# Side-chain preferences of a nanobody modelled against a Rhodospirillales ferredoxin domain

The target was a (2Fe-2S) ferredoxin domain-containing protein from Rhodospirillales, of which the sequence used may represent a single domain. The site lay mainly on its strands and neighbouring loops, a surface of mixed aromatic, polar and charged side chains. All structures and outcomes here were computed by a structure prediction model, not measured, and real binding may differ.

Target sequence: MPEDPPPFFDHHVFVCTNKGGCADEGSKKLAKHMKSQAKAMGLKRVRVNTTGCMGRCKFGPVFAVYPEGVWYSPQDRDDVEEILATHLRDGGRVERLMLPGRKR

Starting nanobody: EVQLVESGGGLVQPGGSLRLSCTASGMTFILIGMGWYRQAPGNQRELAATIFDDGDTDYADSVKGRFTISRDKNTVYLQMNSLKPEDTAVYYCHLLALDPYLPLRHYWGQGTQVTVSS

A model of the two together, with the target as the first chain:
Amino acid sequence: MPEDPPPFFDHHVFVCTNKGGCADEGSKKLAKHMKSQAKAMGLKRVRVNTTGCMGRCKFGPVFAVYPEGVWYSPQDRDDVEEILATHLRDGGRVERLMLPGRKR
Amino acid sequence: EVQLVESGGGLVQPGGSLRLSCTASGMTFILIGMGWYRQAPGNQRELAATIFDDGDTDYADSVKGRFTISRDKNTVYLQMNSLKPEDTAVYYCHLLALDPYLPLRHYWGQGTQVTVSS
Repeated sequence: MPEDPPPFFDHHVFVCTNKGGCADEGSKKLAKHMKSQAKAMGLKRVRVNTTGCMGRCKFGPVFAVYPEGVWYSPQDRDDVEEILATHLRDGGRVERLMLPGRKR
Repeated sequence: EVQLVESGGGLVQPGGSLRLSCTASGMTFILIGMGWYRQAPGNQRELAATIFDDGDTDYADSVKGRFTISRDKNTVYLQMNSLKPEDTAVYYCHLLALDPYLPLRHYWGQGTQVTVSS
């Protein structure tokens, strides 16, 4: 089996937009905001893609940040901006937004 | 469990075309991307093209404008036009999968040889 390739992006964010499960229309707007703000902040190698269900829809909007594997539930634009600044820019974590199902 | 069925490789003259296809089945995980990587002898495996679940695409600079990736359900296609000897490689179907809180998972086909030679 071939080796896994290196990550293409410093941060790859997957956003659940599952209709009828996740907060589909709200999640799309938050994903669009993240894309716009990452560009405005000059963050390099950040990619945001939307997906169907990622298995955690009961938590509302779900943003999975890779390669770190950190899963968040931002509720509004300010939460998205905090993830961008604290995690993607500064290398920290926004613990209050992390999904409660994470194994510690 | 996960099965990848690849087809479409072969021998072609420079300037020719080939169309690769790959059908994935048996997944119990979130499939967030499908694509093709290629590996020439003595080289590292490199991206050729990828298409994500939302329709977004990535291409290696060396194939941009000549290769087109597309997806229909669980089948990914790579249309390769204006082929050059430098495109000679084994082309591997690639799946990118996501499980909650785990590292991204990669699945690979067995590979199909593409040879571009006079």

Residues are numbered sequentially along each chain, not by an antibody scheme, and CDR1 to CDR3 are the binder's variable loops. Each variant was made from, and compared with, the baseline, meaning the best design up to that point.

## 1. p.Tyr101Asp

Binder Tyr101, in CDR3, hydrogen-bonded to target Arg56 and lay against Arg56, Trp71, Leu99 and Gly101. With aspartate in its place, predicted affinity decreased. The carboxylate formed a salt bridge with target Arg102, which apparently could not compensate for losing the ring's contacts and a neighbouring backbone hydrogen bond to target Tyr66.

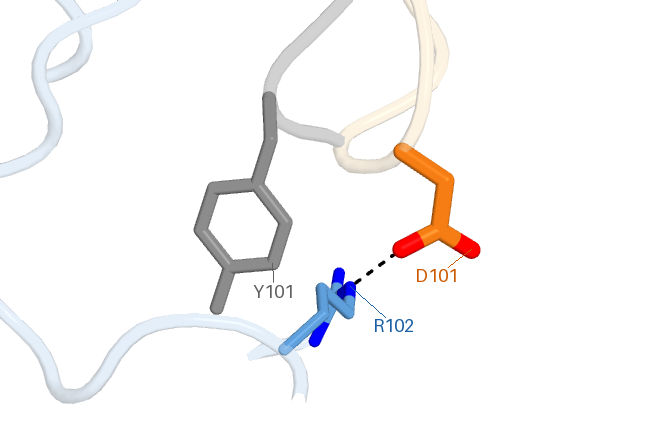
The p.Tyr101Asp substitution beside target Arg102, with the old side chain in gray, the new in orange and the target in blue. Here and below, any dashes link polar atoms that lie close in one sampled model; only those that persist from model to model count as bonds in the text.

## 2. p.Leu98Ile and p.Pro100Leu

In CDR3, Leu98 touched target Phe14, Met54, Tyr66 and Trp71, while binder Pro100 met target Arg56 and Trp71. The double variant scored about level with the baseline and was not kept. Both new side chains retained these partners, suggesting tolerance of modest aliphatic changes, although binder Tyr101 lost its hydrogen bond to target Arg56.

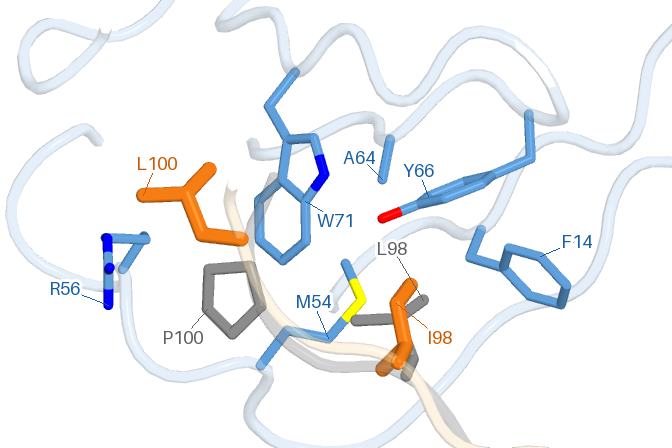
The p.Leu98Ile and p.Pro100Leu substitutions among target Phe14, Met54, Arg56, Tyr66 and Trp71.

## 3. p.Asp54Ser

Asp54 of CDR2 hydrogen-bonded to target Asn49 and the Thr50 backbone. Serine gave a better predicted binder, which became the baseline. It bonded to both the backbone and side chain of target Thr50 and rested against Thr51, while binder Phe52 gained contact with target Phe14. A smaller, uncharged residue probably sat more easily against this strand.

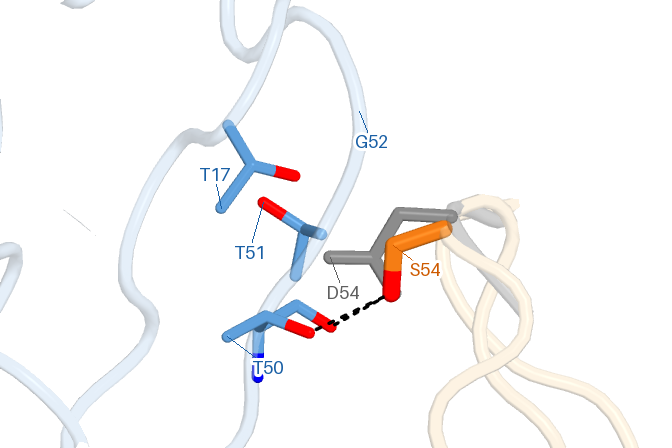
The p.Asp54Ser substitution with target Thr17, Thr50, Thr51 and Gly52.

## 4. p.Asp56Tyr

Binder Asp56, also in CDR2, made hydrogen bonds to target Asn49 and the Thr50 backbone. Tyrosine left predicted affinity essentially unchanged, so aspartate stayed. The binder shifted on the target, with the ring against target Phe9 and Arg47, and this new packing may have offset the lost bonds.

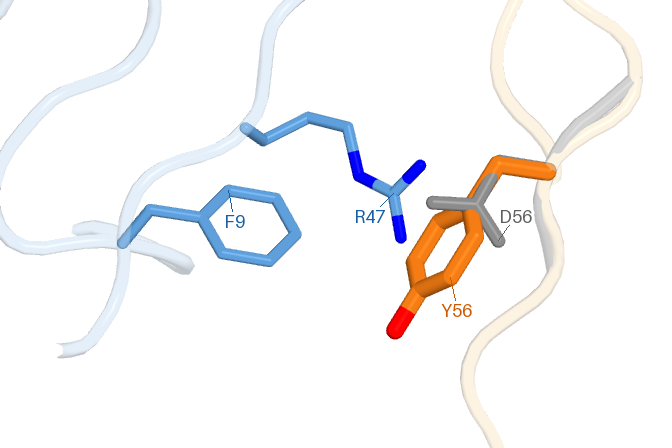
The p.Asp56Tyr substitution with target Phe9 and Arg47.

## 5. p.Phe52Tyr and p.Leu102Thr

Phe52 of CDR2 contacted target Phe14 and Asn49, and the backbone of CDR3 Leu102 hydrogen-bonded to target Tyr66. Together, the substitutions were predicted to impair binding. Yet the tyrosine added hydrogen bonds to target His12 and Asn49, and the threonine preserved the backbone bond, so the contacts did not explain the decline.

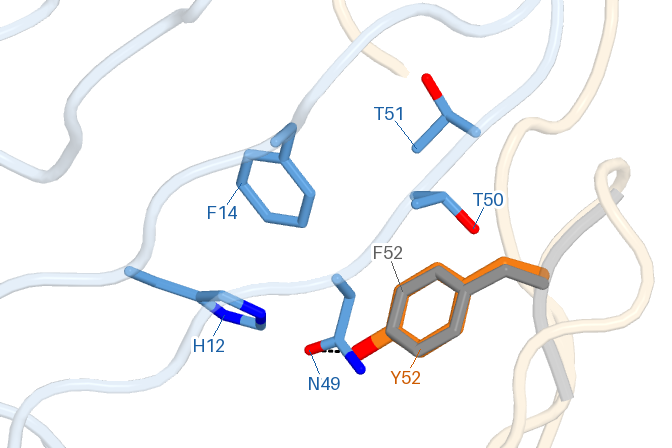
The p.Phe52Tyr substitution near target His12, Phe14 and Asn49.

## 6. p.Ser54Tyr

Binder Ser54 bonded twice to target Thr50 and touched Thr51. The tyrosine variant scored below the baseline. Its ring lay instead against target Thr17, Asn18 and Gly52, with a hydrogen bond to Asn18, while binder Asp53 lost its bond to the target Gly52 backbone. The ring was probably too large for the space serine had occupied.

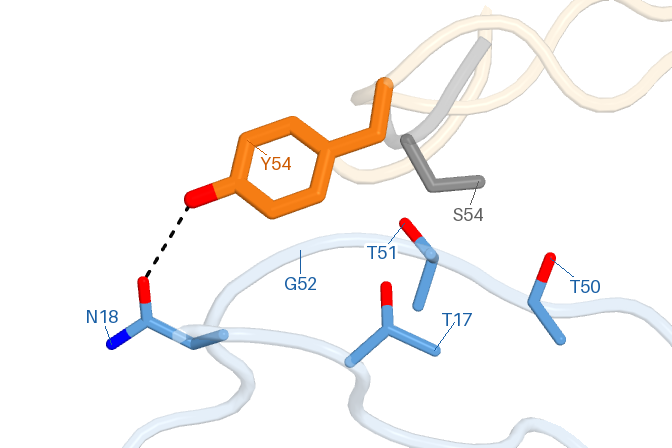
The p.Ser54Tyr substitution among target Thr17, Asn18, Thr50, Thr51 and Gly52.

## 7. p.Ser54Ala

Alanine removed the hydroxyl from binder Ser54, the hydrogen-bonding partner of target Thr50. Predicted affinity stayed about the same, and serine was retained. The alanine touched only target Thr51, implying that small size and lack of charge mattered more here than the hydrogen bonds.

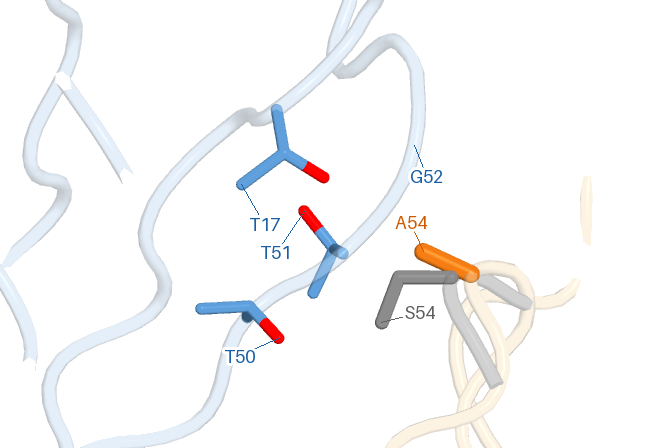
The p.Ser54Ala substitution beside target Thr50 and Thr51.

## 8. p.Leu98Phe

Binder Leu98 occupied the hydrophobic patch formed by target Phe14, Met54, Tyr66 and Trp71. Phenylalanine was expected to hurt binding. It reached only target Met54 and Trp71, and CDR3 lost hydrogen bonds to target Tyr66 and Arg56. The larger, rigid ring may have unseated the loop.

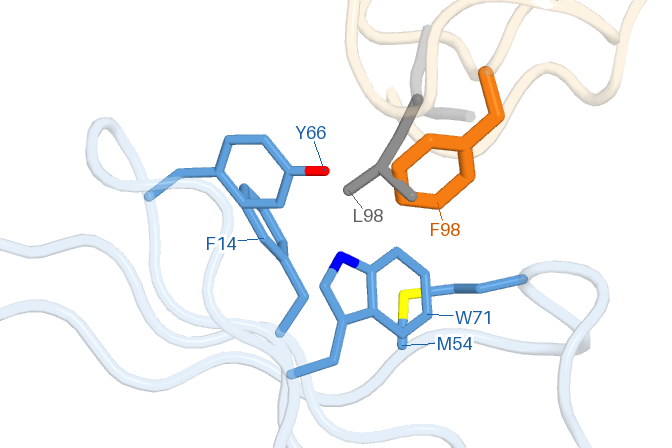
The p.Leu98Phe substitution among target Phe14, Met54, Tyr66 and Trp71.

## 9. p.Ser54Gln and p.Pro100Trp

This variant enlarged two binder residues: Ser54, against target Thr50 and Thr51, and CDR3 Pro100, against target Arg56 and Trp71. Predicted affinity decreased sharply. The binder could not be placed reliably, so no new contacts could be assigned. Crowding at either position was plausible but unproven.

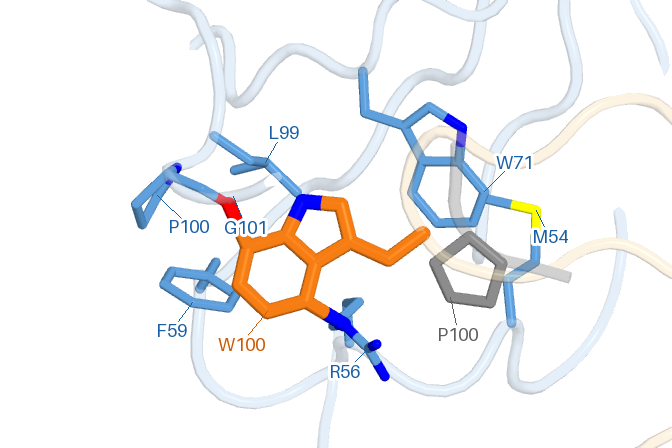
The p.Pro100Trp substitution with target Met54, Arg56, Phe59 and Trp71.

## 10. p.Phe52Leu

The ring of binder Phe52 rested on target Phe14 and Asn49. Leucine made a much poorer predicted binder. It kept only the Asn49 contact, and CDR3 lost interactions with target Arg56, Tyr66 and Trp71. An aromatic ring against target Phe14 probably helped to position the whole binder in a way that leucine, though hydrophobic, could not.

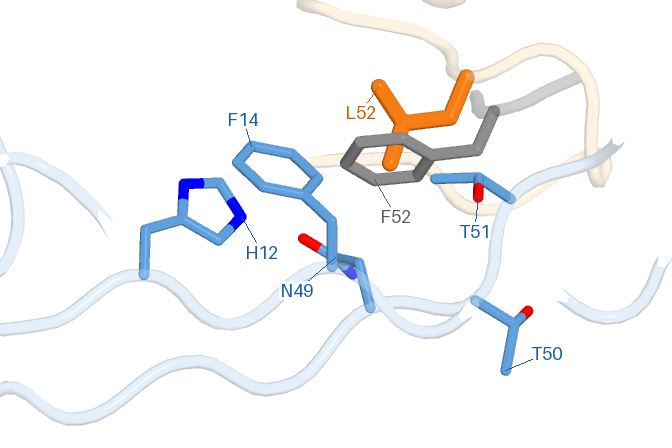
The p.Phe52Leu substitution near target His12, Phe14 and Asn49.

## 11. p.Tyr101Thr and p.Leu104Trp

In this baseline, binder Tyr101 hydrogen-bonded to Arg56 and the Pro100 backbone of the target, and touched its Trp71, Leu99, Gly101 and Arg102. Leu104, also in CDR3, lay on target Phe14 and Tyr66. The pair of substitutions scored below the baseline. Tryptophan kept both of the leucine's partners, whereas threonine only grazed target Arg102. Loss of the tyrosine's contacts was a possible cause, but neither substitution was tested alone.

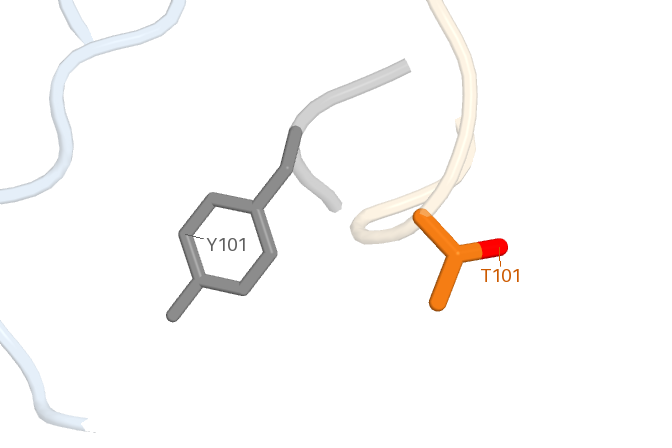
The p.Tyr101Thr substitution, with no target residue near enough to be drawn.

## 12. p.Asp56Ser

Binder Asp56 bridged target Asn49 and the Thr50 backbone through hydrogen bonds. Shortening it to serine was predicted to impair binding. Only the Asn49 bond survived, and binder Ile32 lost contact with target Thr51. Unlike tyrosine, serine apparently offered no new packing in exchange.

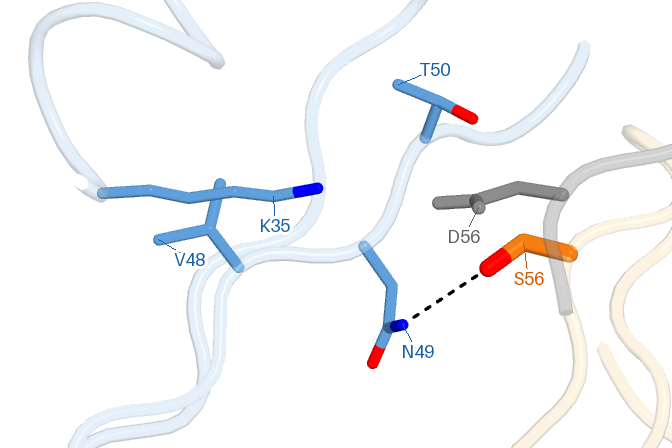
The p.Asp56Ser substitution with target Lys35, Val48, Asn49 and Thr50.

## 13. p.Asp53His and p.Leu102Met

Asp53 of CDR2 hydrogen-bonded to the target Gly52 backbone, and binder Leu102 used its own backbone to bond to target Tyr66. Predicted affinity decreased when both were replaced. Histidine scarcely reached target Thr51, methionine made no stable contact, and CDR3 lost further hydrogen bonds. Loosening of either loop could have been responsible.

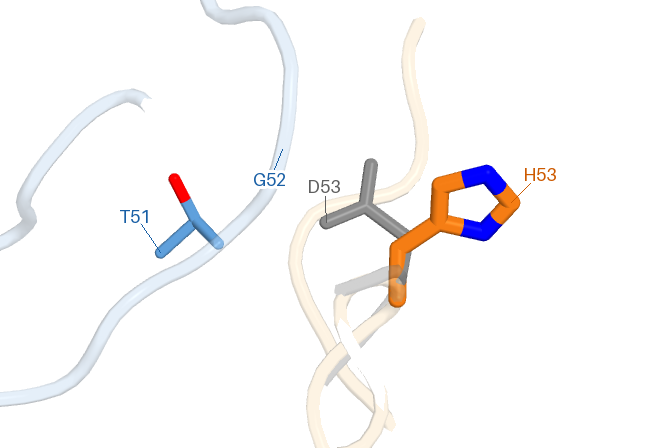
The p.Asp53His substitution beside target Thr51 and Gly52.

## 14. p.Tyr101Phe and p.Leu102Ile

These adjacent CDR3 residues supplied hydrogen bonds, the tyrosine to target Arg56 and Pro100 and the leucine backbone to target Tyr66. The resulting variant was a poorer predicted binder. Phenylalanine found no lasting partner, and isoleucine only brushed target Tyr66. The missing hydroxyl, or isoleucine's branching next to the backbone, may have drawn the loop away.

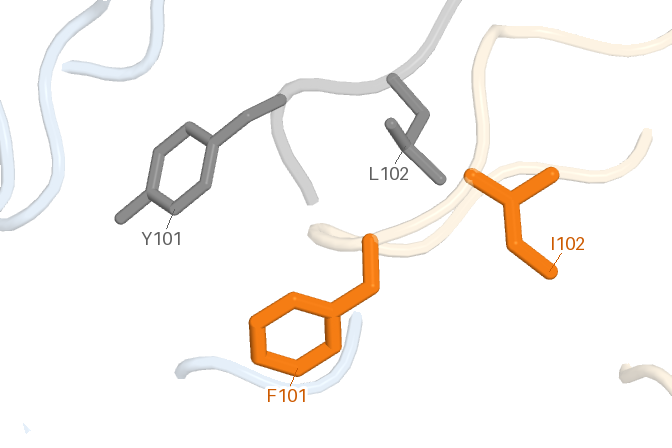
The p.Tyr101Phe and p.Leu102Ile substitutions, with no target residue close enough to appear.

## 15. p.Pro103Arg

Pro103 of CDR3 made only marginal contact with target Tyr66. With arginine, predicted affinity increased, and this variant became the baseline. The arginine was equally peripheral, so its own contacts did not explain the gain. Elsewhere, CDR1 Ile30 and Ile32 reached target Met54, and the Ile32 backbone bonded to target Thr51, while some contacts with target Phe14, Gly52 and Tyr66 disappeared. Removing proline's backbone constraint may have let the binder settle differently.

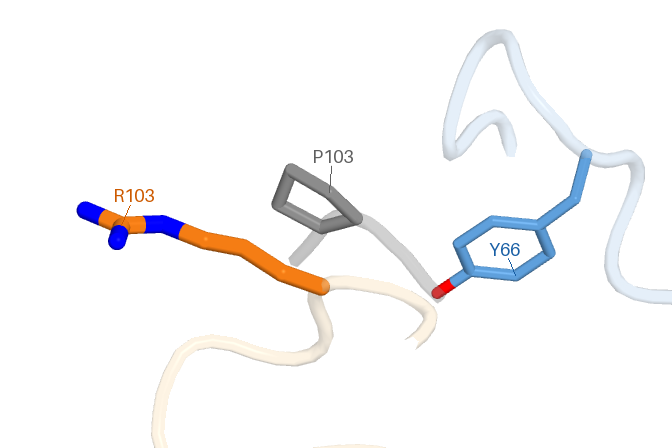
The p.Pro103Arg substitution with target Tyr66.

## 16. p.Phe52Tyr

Binder Phe52 now touched target His12, Phe14, Asn49 and Thr51. Tyrosine alone was expected neither to help nor to hurt, and was not adopted. It kept these contacts and added hydrogen bonds to target His12 and Asn49, suggesting that the ring was what mattered. This also pointed to p.Leu102Thr as the liability in variant 5, although the baselines differed.

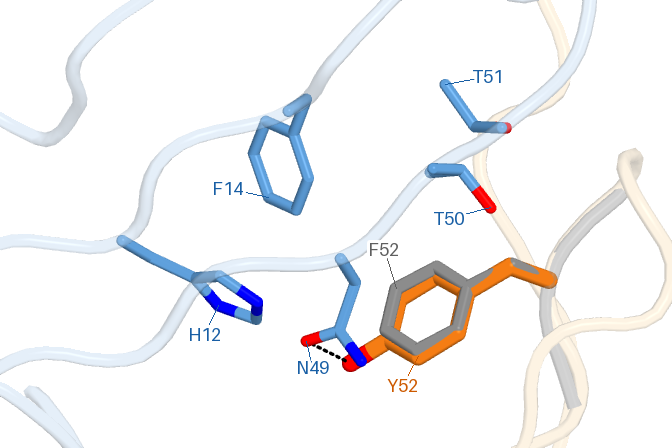
The p.Phe52Tyr substitution among target His12, Phe14, Asn49 and Thr51.

## 17. p.Tyr101Asp

By this stage binder Tyr101 merely skimmed target Arg102. Aspartate scored on a par with the baseline, which remained in place. The new side chain was similarly detached. The contrast with variant 1 probably arose because the tyrosine no longer had substantial contacts to lose.

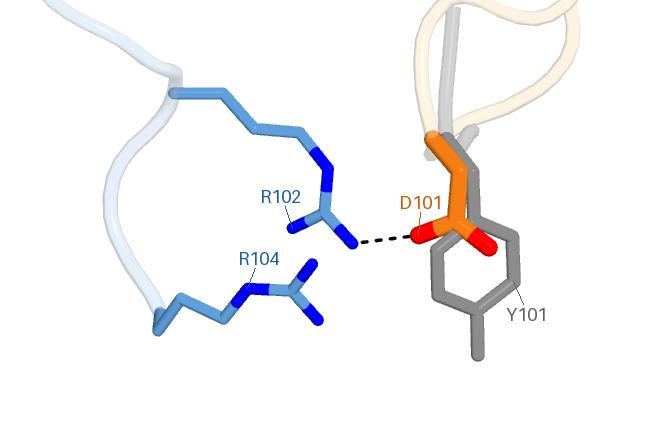
The p.Tyr101Asp substitution with target Arg102 and Arg104.

## 18. p.Ile32Leu and p.Asp53Ser

Ile32 of CDR1 contacted target Phe14, Thr51 and Met54, with a backbone bond to Thr51, while binder Asp53 now only grazed target Thr51 and Gly52. The pair was predicted to improve binding and was carried forward. Leucine kept the packing without the backbone bond, and serine restored a hydrogen bond to the target Gly52 backbone. Either substitution, or both, may have refined the fit.

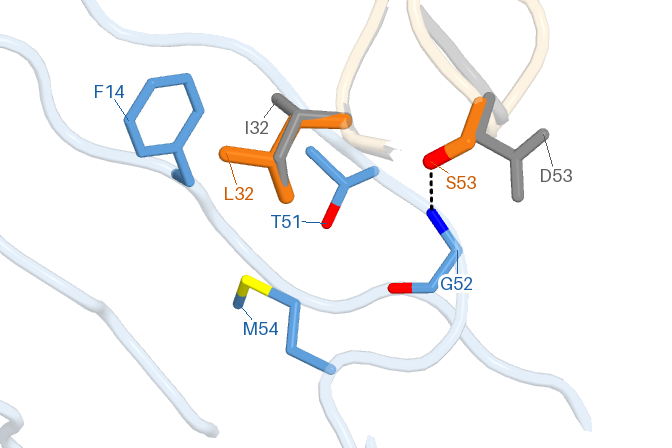
The p.Ile32Leu and p.Asp53Ser substitutions with target Phe14, Thr51, Gly52 and Met54.

## 19. p.Ser53Tyr

Binder Ser53 hydrogen-bonded to the backbone of target Gly52. The tyrosine variant scored far below the baseline. Its ring lay on target Thr51 and Gly52 without that bond, and binder Ser54 and Asp56 each lost a hydrogen bond to target Thr50. The added bulk probably pushed CDR2 away from the strand.

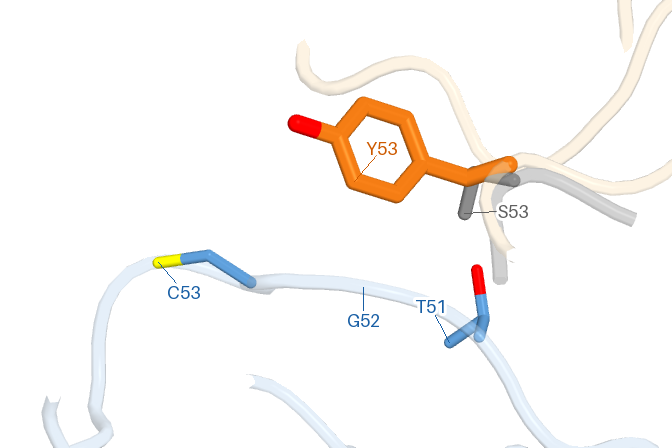
The p.Ser53Tyr substitution beside target Thr51, Gly52 and Cys53.

## The final design and the preferences of the site

The best design was variant 18, which carried p.Ile32Leu, p.Asp53Ser, p.Asp54Ser and p.Pro103Arg. It was a far better predicted binder than the starting nanobody, although its interface was modelled with only moderate confidence.

Final nanobody: EVQLVESGGGLVQPGGSLRLSCTASGMTFILLGMGWYRQAPGNQRELAATIFSSGDTDYADSVKGRFTISRDKNTVYLQMNSLKPEDTAVYYCHLLALDPYLRLRHYWGQGTQVTVSS

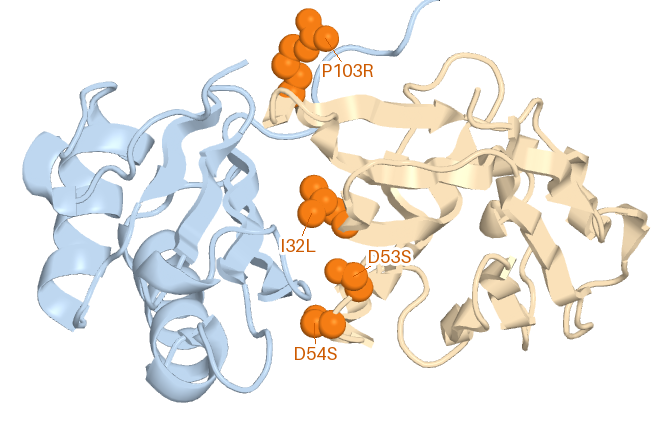
The final complex, with the target in pale blue, the binder in pale orange and side chains that differ from the start as orange spheres.

The predictions favoured a binder with a close-fitting, largely polar CDR2. Binder Ser53, Ser54 and Asp56 hydrogen-bonded along target Asn49, Thr50 and Gly52, and binder Asp58 formed a salt bridge with target Arg47. Small, uncharged residues suited position 54 and probably 53, whereas tyrosine was disfavoured at both. Position 52 called for an aromatic ring, either phenylalanine or tyrosine, and fared much worse with leucine. At position 56, aspartate was preferred to serine, and tyrosine matched it in a shifted pose.

Beside this polar edge, the models favoured aliphatic side chains. Binder Ile30, Leu32, Leu96, Leu98, Leu102 and Leu104 covered target Phe14, Met54, Tyr66 and Trp71, while framework Tyr37 and Trp108 lay against the target loop bearing Pro5 and Phe8. Arginine was preferred to proline at binder position 103 despite little direct contact, and binder Tyr101 appeared to matter only while it engaged the target. The predictions argued against phenylalanine at position 98 and against enlarging positions 54 and 100 together. They also gave tentative grounds for keeping binder Leu102, since every variant that replaced it scored lower, though always alongside a second substitution.